Interviewer: The target is a signal-transduction protein from Oleiphilus messinensis: MANAIDVMNTNLVTAHPGEPVALVCRTMTECNVGAVLLVENESLVGIFTERDLLNNVIAPGLNPKSVSVGSVATANPKVVKPTQSITECVKILREQGFRHLPVVEEGKPVGIITTQDFLHFTPDENEQVGDAFKRSQQTDEEGFDPYEYLGSGGVGLPRC

The starting design is a 90-residue minibinder: GGHDEFIEIFQEAIEELKDILDGIDDIGNDEYTAFILKFAMILIEFWDDDEDEFDDDDELRELMEEMLELLERVVEMYERMMLLRLLLRQ

Structure prediction before any mutation:
């Protein structure tokens, strides 16, 4: 596990940036992928993620049948080469706040790495993450606690 | 009609999203991706099939908006959790 090539997924899902979002989303669902690499002339030109779908298409109310995926995707994402060290890949993911990192050779996508590919925790580490997550939410919610609806029966509604 | 089917679909999706929020710190990445895409496709299919009925139906619109708000919240909480996990890896 020294380099990107050692951990990357090579089963890539790609789309042309001119394709409508609706068709790309069907492909994402059929392949169960959270990201599609946008390729034009064999070169990586963007990435479209489930977050882009939600934030840039669904939430603004755009029509997925008429909106091109390239117009709502992340253009020119940060990439790594297959020979890039794992330490550098993790550093880039942390700096970008993204969950997906394309692996590119001579402009062409050859793989993709997700944050999950680097996350292996012992039981003690998992508890530590859970505690930090809950504290970060409590800081944001000192006037509001979104976890008060932990339980079934409609308690899970977002703050209004 | 298709209207009544969407009401049931949105009501069921809302309950599923509430369950996901309850277990957000235990959900795996593949399961999370499948859920987000499932609910996004429901909203996309509604857009495609119900253009005229959507404009005039307050109940259906309110359910769709509740579903979207829950979906956005699930995404925000999951992304925050994943970022914290990566930051704590150091």
């Amino acid at each position: 596990m020294a380099n990107a090539i050692d951990v990357m997924n090579t089963n890539l899902v790609t789309a042309h940036p001119g394709e409508p979002v609706a068709l790309v989303c069907r492909t994402m669902t059929e392949c169960n992928v959270g990201a599609v690499l946008l390729v034009e002339n064999e070169s990586l030109v963007g990435i479209f993620t489930e977050r882009d779908l939600l934030n840039n298409v669904i939430a603004p109310g755009l029509n997925p049948k008429s909106v091109s995926v390239g117009s709502v995707a992340t253009a020119n994402p940060k990439v790594v080469k297959p020979t890039q060290s794992i330490t550098e890949c993790v550093k880039i993911l942390r700096e970008q706040g993204f969950r997906h990192l394309p692996v590119v050779e001579e402009g062409k996508p050859v793989g993709i790495i997700t944050t999950q590919d680097f996350l292996h925790f012992t039981p003690d580490e998992n508890e530590q993450v859970g505690d930090a997550f809950k504290r970060s939410q409590q800081t944001d919610e000192e006037g509001f606690d979104p976890y008060e609806y932990l339980g079934s029966g409609g308690v899970g509604l977002p703050r209004c | 009609g298709g209207h009544d089917e969407f009401i049931e679909i949105f009501q069921e999706a809302i309950e599923e999203l509430k369950d996901i929020l309850d277990g957000i710190d235990d959900i795996g990445n593949d399961e999370y991706t499948a859920f987000i895409l499932k609910f996004a496709m429901i909203l996309i299919e509604f857009w495609d099939d119900d253009e005229d009925e959507f404009d005039d139906d307050d109940e259906l619109r309110e359910l769709m908006e509740e579903m979207l708000e829950l979906l956005e919240r699930v995404v925000e909480m999951y992304e925050r959790m994943m970022l914290l996990r990566l930051l704590l890896r150091q």

How does it sit?

Designer: Every structure and outcome here is computed, with nothing measured. Along binder helix 2, I36, A40, L43 and I44 rest against target E50, L53, I58 and P64. On binder helix 4, L68 meets target I58, E79 forms a salt bridge with target R99, and M82 and L86 lie against target T115. Each mutant is compared with its parent, the best design so far.

Interviewer: Binder L83, on helix 4, only grazes target G97. Does L83->E leave predicted binding intact?

Designer: Yes, and it improves it, so this mutant becomes the parent. The glutamate has no steady target partner, though binder M82 gains contact with target Q116. A charged side chain may suit this peripheral spot better than leucine.

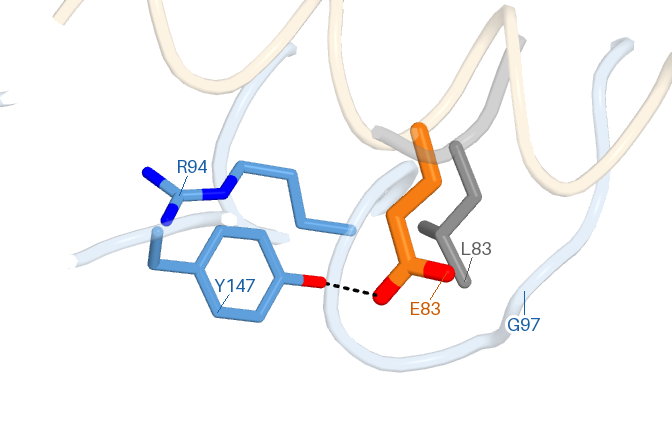
L83->E near target R94, G97 and Y147, with the old side chain gray, the new one orange and target residues blue. Each close-up shows one of several predicted models, with close polar atoms joined by dashes; the text counts only contacts that most of the models share.

Interviewer: Binder M81 lies against target V129 and F133. In what direction, if any, would M81->Y move binding?

Designer: It stays put in the prediction, and the parent stands. Tyrosine meets the same two residues, so its ring apparently adds little.

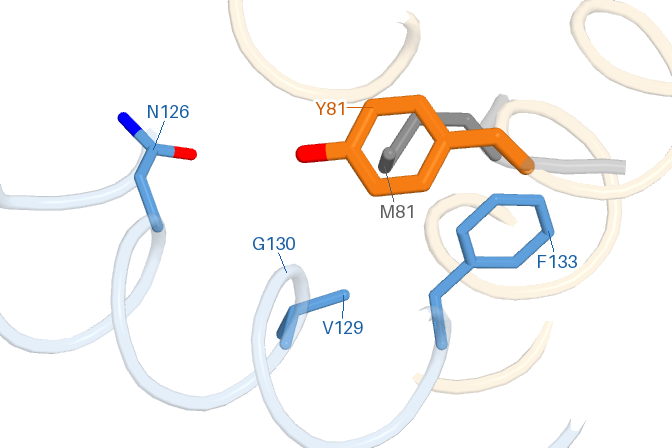
M81->Y with target N126, V129, G130 and F133.

Interviewer: Binder L68 touches target I58. Will L68->W let the binder engage more strongly?

Designer: Yes, more strongly, as modelled, and the change is carried forward. Tryptophan spans target L54, I58 and A59, while binder L71 and V75 lose touch with target L54. The broad ring probably covers this hydrophobic patch more fully.

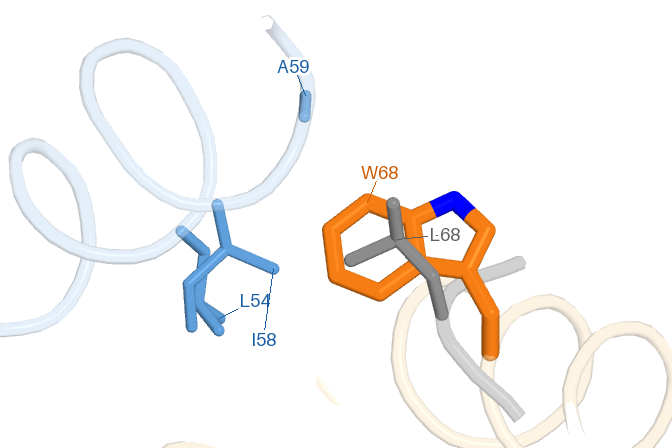
L68->W with target L54, I58 and A59.

Interviewer: Binder L43 meets target I58, and binder L87 meets target Y147 and L150. Up, down or flat: predicted binding after L43->D with L87->Y?

Designer: Down, so neither is kept. Both positions retain their partners, and the tyrosine adds a hydrogen bond to the backbone of target Y147. Placing aspartate's charge against isoleucine may be costly, but the two effects cannot be separated.

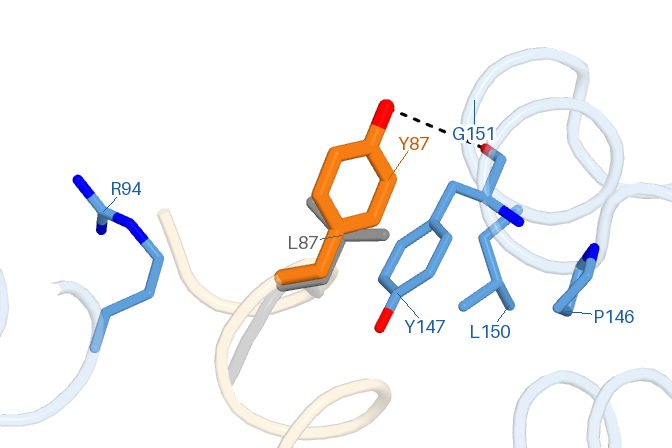
L87->Y with target R94, P146, Y147 and L150.

Interviewer: Binder M81 and L84 both touch target F133, and the leucine also reaches target P146, Y147 and L150. Do M81->V and L84->E together leave binding intact?

Designer: Yes, predicted binding is essentially untouched, and the parent stays. Neither new residue keeps a steady target contact, which suggests this patch contributes little.

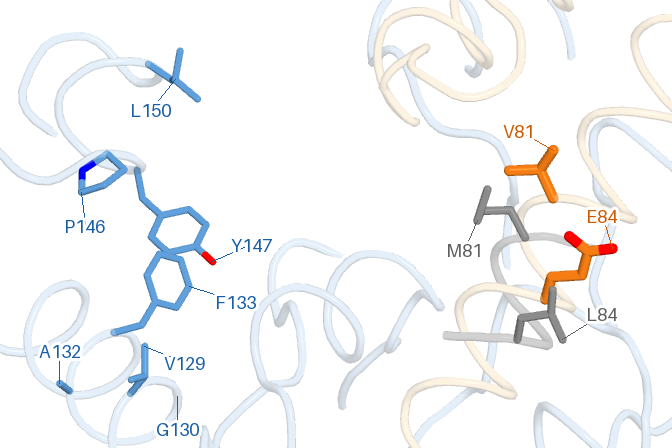
M81->V and L84->E with target F133, P146, Y147 and L150.

Interviewer: Binder Y32, on helix 2, brushes target E50 and R99, while binder W68 covers target L54, I58 and A59. Which way, if any, would Y32->R with W68->V move binding?

Designer: Sharply downward in the prediction, so both are dropped. The pose shifts, and the arginine forms a salt bridge with target E50, but binder N29 loses its hydrogen bond to target R99. Valine touches the same three residues as tryptophan, presumably covering less surface. Either change could be responsible.

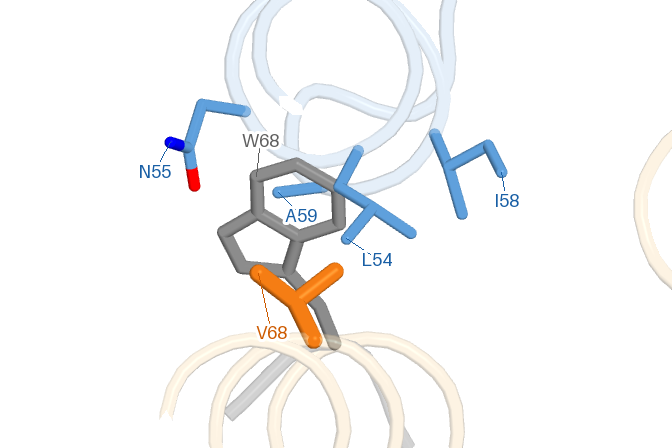
W68->V with target L54, I58 and A59, the old binder overlaid on the new pose.

Interviewer: Binder I44 touches target I58 and P64, and binder M82 touches target R99, T115, Q116 and L119. Will I44->L with M82->L strengthen engagement?

Designer: Yes, stronger binding is predicted, making this the parent. Binder L44 keeps both partners, while L82 keeps target R99 and T115. In the shifted pose, binder D30 gains a salt bridge with target R159, and binder R89 reaches target L119. The leucines may let the helices settle better, though neither can take the credit alone.

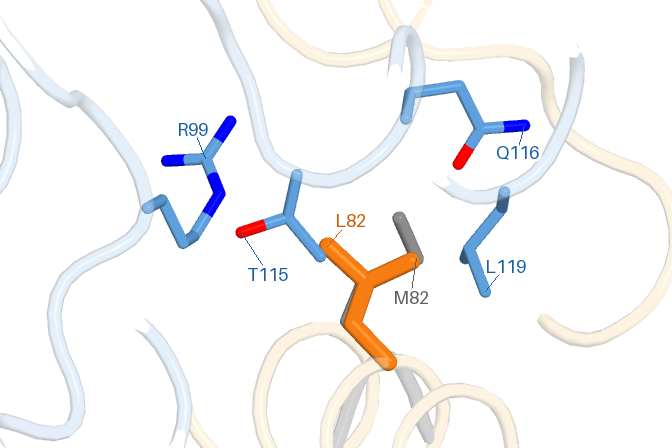
M82->L with target R99, T115, Q116 and L119, the old binder overlaid on the new pose.

Interviewer: Binder A40 sits against target L53. Is predicted binding up, down or flat after A40->Q?

Designer: Far down, so alanine stays. Glutamine touches target L53 and I58 and hydrogen-bonds to the backbone of target E50, but the binder moves. There is probably too little room here for a long polar side chain.

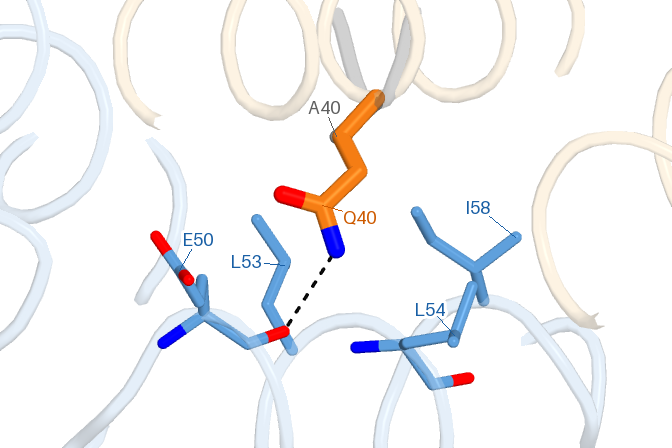
A40->Q with target E50, L53, L54 and I58, the old binder overlaid on the new pose.

Interviewer: Binder Y32 has only glancing contact with target E50 and R99. Does Y32->W leave binding intact?

Designer: No, it impairs predicted binding and is not kept. Tryptophan donates a hydrogen bond to target E50, and the pose shifts. Accommodating the larger ring may cost more than that bond returns.

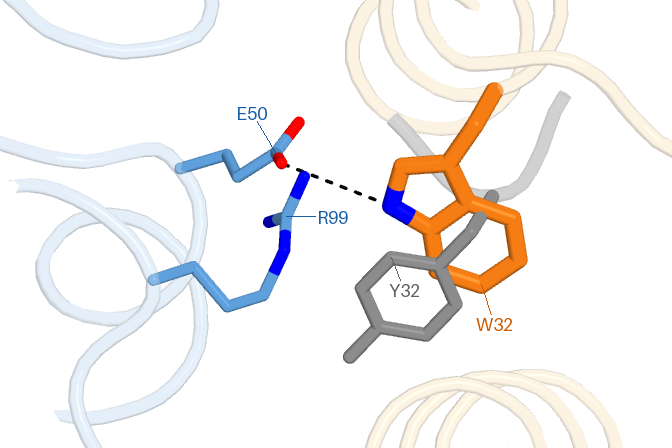
Y32->W with target E50 and R99.

Interviewer: Binder E31 and F35, on helix 2, have no steady target partners. Where, if anywhere, would E31->R with F35->R take binding?

Designer: Steeply downward, as computed, and the parent stands. Neither arginine finds a partner, so local contacts don't explain it. The pose shifts, and binder D30 loses its links to target N32 and R159. The added positive charge or the missing phenylalanine might unsettle this end of the helix.

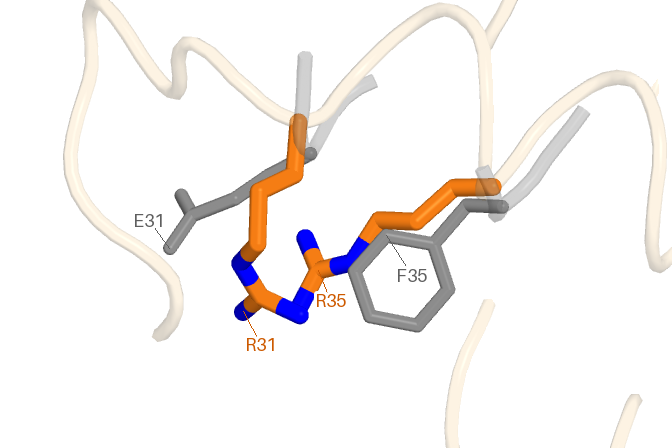
E31->R and F35->R, the old binder overlaid on the new pose, with no target residue near enough to draw.

Interviewer: Binder W47 rests on G61 in a target loop. Will W47->Y make the binder hold more strongly?

Designer: No, it is expected to hold about as strongly, so the parent is unchanged. The binder shifts and tyrosine merely skims target I58, suggesting the loop contact is dispensable.

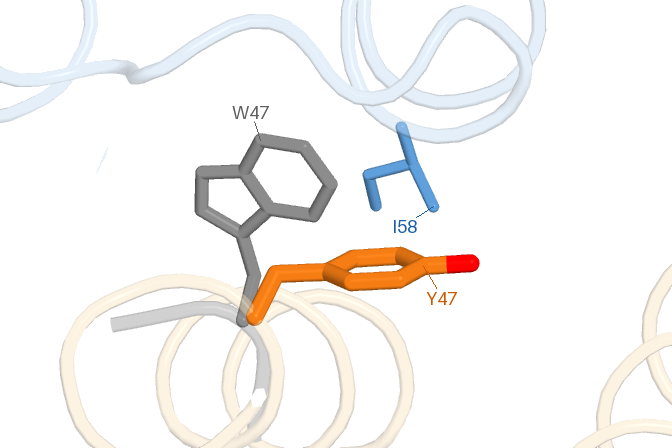
W47->Y with target I58, the old binder overlaid on the new pose.

Interviewer: Binder D19, on helix 1, has no steady target contact. Binder E79 now lies against target R51 and R99, forming a salt bridge with the former. Up, down or flat after D19->S with E79->D?

Designer: Predicted binding is flat, and neither is adopted. Serine finds no partner either, while aspartate bridges both arginines in a shifted pose. A shorter side chain seems acceptable when it keeps the negative charge.

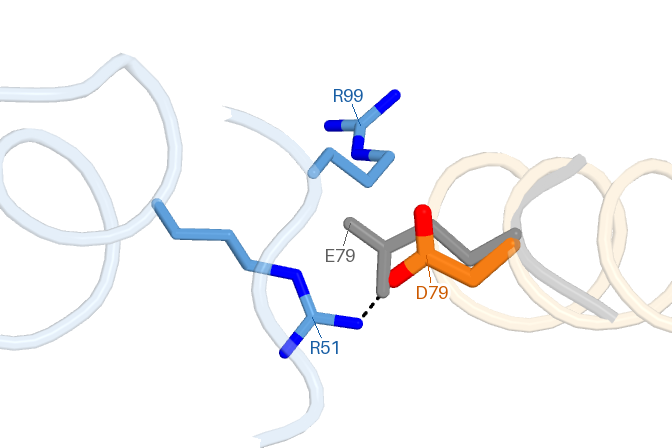
E79->D with target R51 and R99, the old binder overlaid on the new pose.

Interviewer: Binder E72, on helix 4, makes no lasting contact with the target. Does binding survive E72->R?

Designer: Yes, essentially untouched in the prediction, so the parent remains. The pose moves, but arginine also lacks a steady partner, which may be why reversing the charge matters so little.

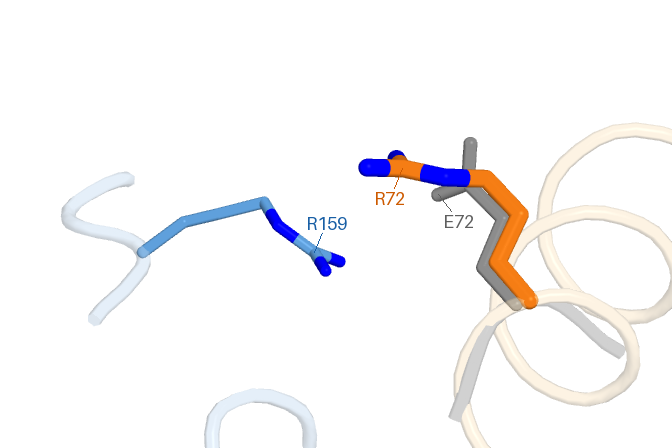
E72->R with target R159, the old binder overlaid on the new pose.

Interviewer: Binder E79 pairs with target R51 and leans on target R99. In what direction, if any, would E79->K move binding?

Designer: A long way downward, as modelled, so glutamate stays. The pose shifts, and lysine puts a positive charge close to target R51. Attraction has probably become repulsion, consistent with aspartate being tolerated here.

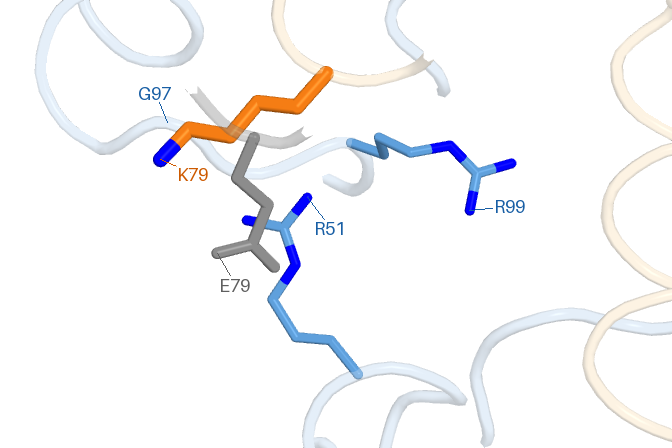
E79->K with target R51, G97 and R99.

Interviewer: Binder I36 lies against target E50. Will I36->L let the binder engage more strongly?

Designer: No, less strongly by prediction, and it is set aside. Leucine touches target E50 and also L54, but the pose moves and binder V75 loses target R51. Isoleucine's branching near the backbone may fit this spot better.

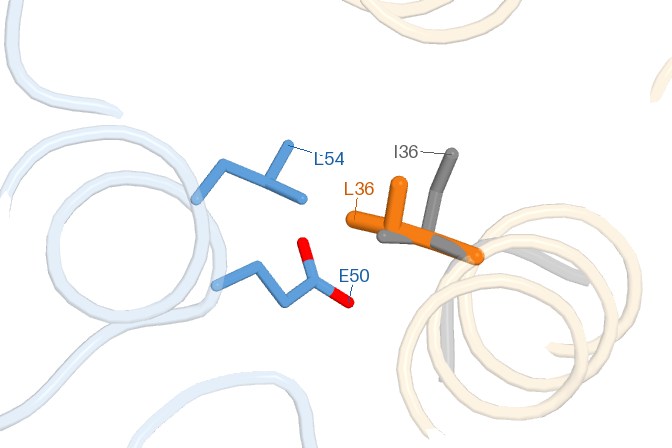
I36->L with target E50 and L54.

Interviewer: Binder L43 contacts target I58. Up, down or flat: predicted binding after L43->I?

Designer: Flat, so the parent stays. Isoleucine keeps that contact, probably because either hydrophobic shape serves. The pose shifts and binder D30 loses its salt bridge with target R159, apparently at little cost.

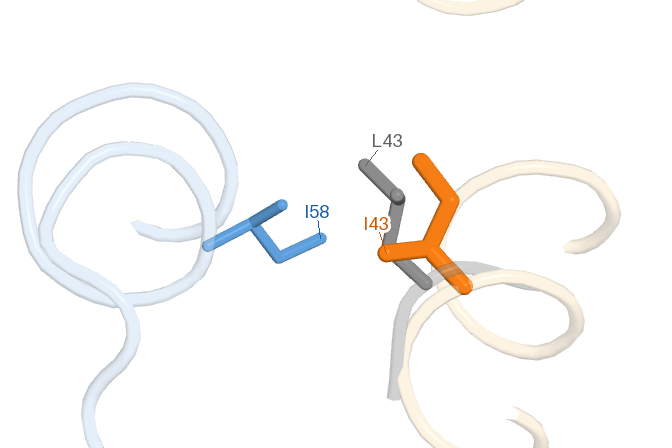
L43->I with target I58, the old binder overlaid on the new pose.

Interviewer: Which design comes out best overall?

Designer: The one carrying I44->L, L68->W, M82->L and L83->E: GGHDEFIEIFQEAIEELKDILDGIDDIGNDEYTAFILKFAMILLEFWDDDEDEFDDDDELRELMEEMWELLERVVEMYERMLELRLLLRQ

It is predicted to bind far better than the start, with a confidently modelled interface.

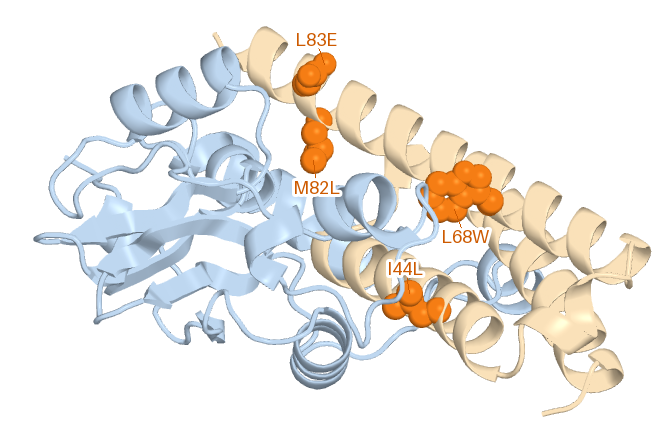
The final complex, with the target pale blue, the binder pale orange and side chains that differ from the start as orange spheres.

Interviewer: What does this target want from a binder?

Designer: The predictions favor hydrophobic coverage of target L53, L54, I58 and A59 by binder helices 2 and 4. On the binder, that means a broad tryptophan at 68, a small alanine at 40, and leucine or isoleucine at 43, with isoleucine nearby at 36. Leucines at 44 and 82 are favored as a pair, and glutamate suits the edge at 83. Binder position 79 calls for an acidic side chain facing target R51 and R99. Contacts with target F133, G61 and R159 appear less important.

On the binder, the predictions argue against positive charge at 79, a long polar side chain at 40, tryptophan at 32, and arginines together at 31 and 35. They also caution against chasing extra hydrogen bonds, since several mutants gain one and still fare worse.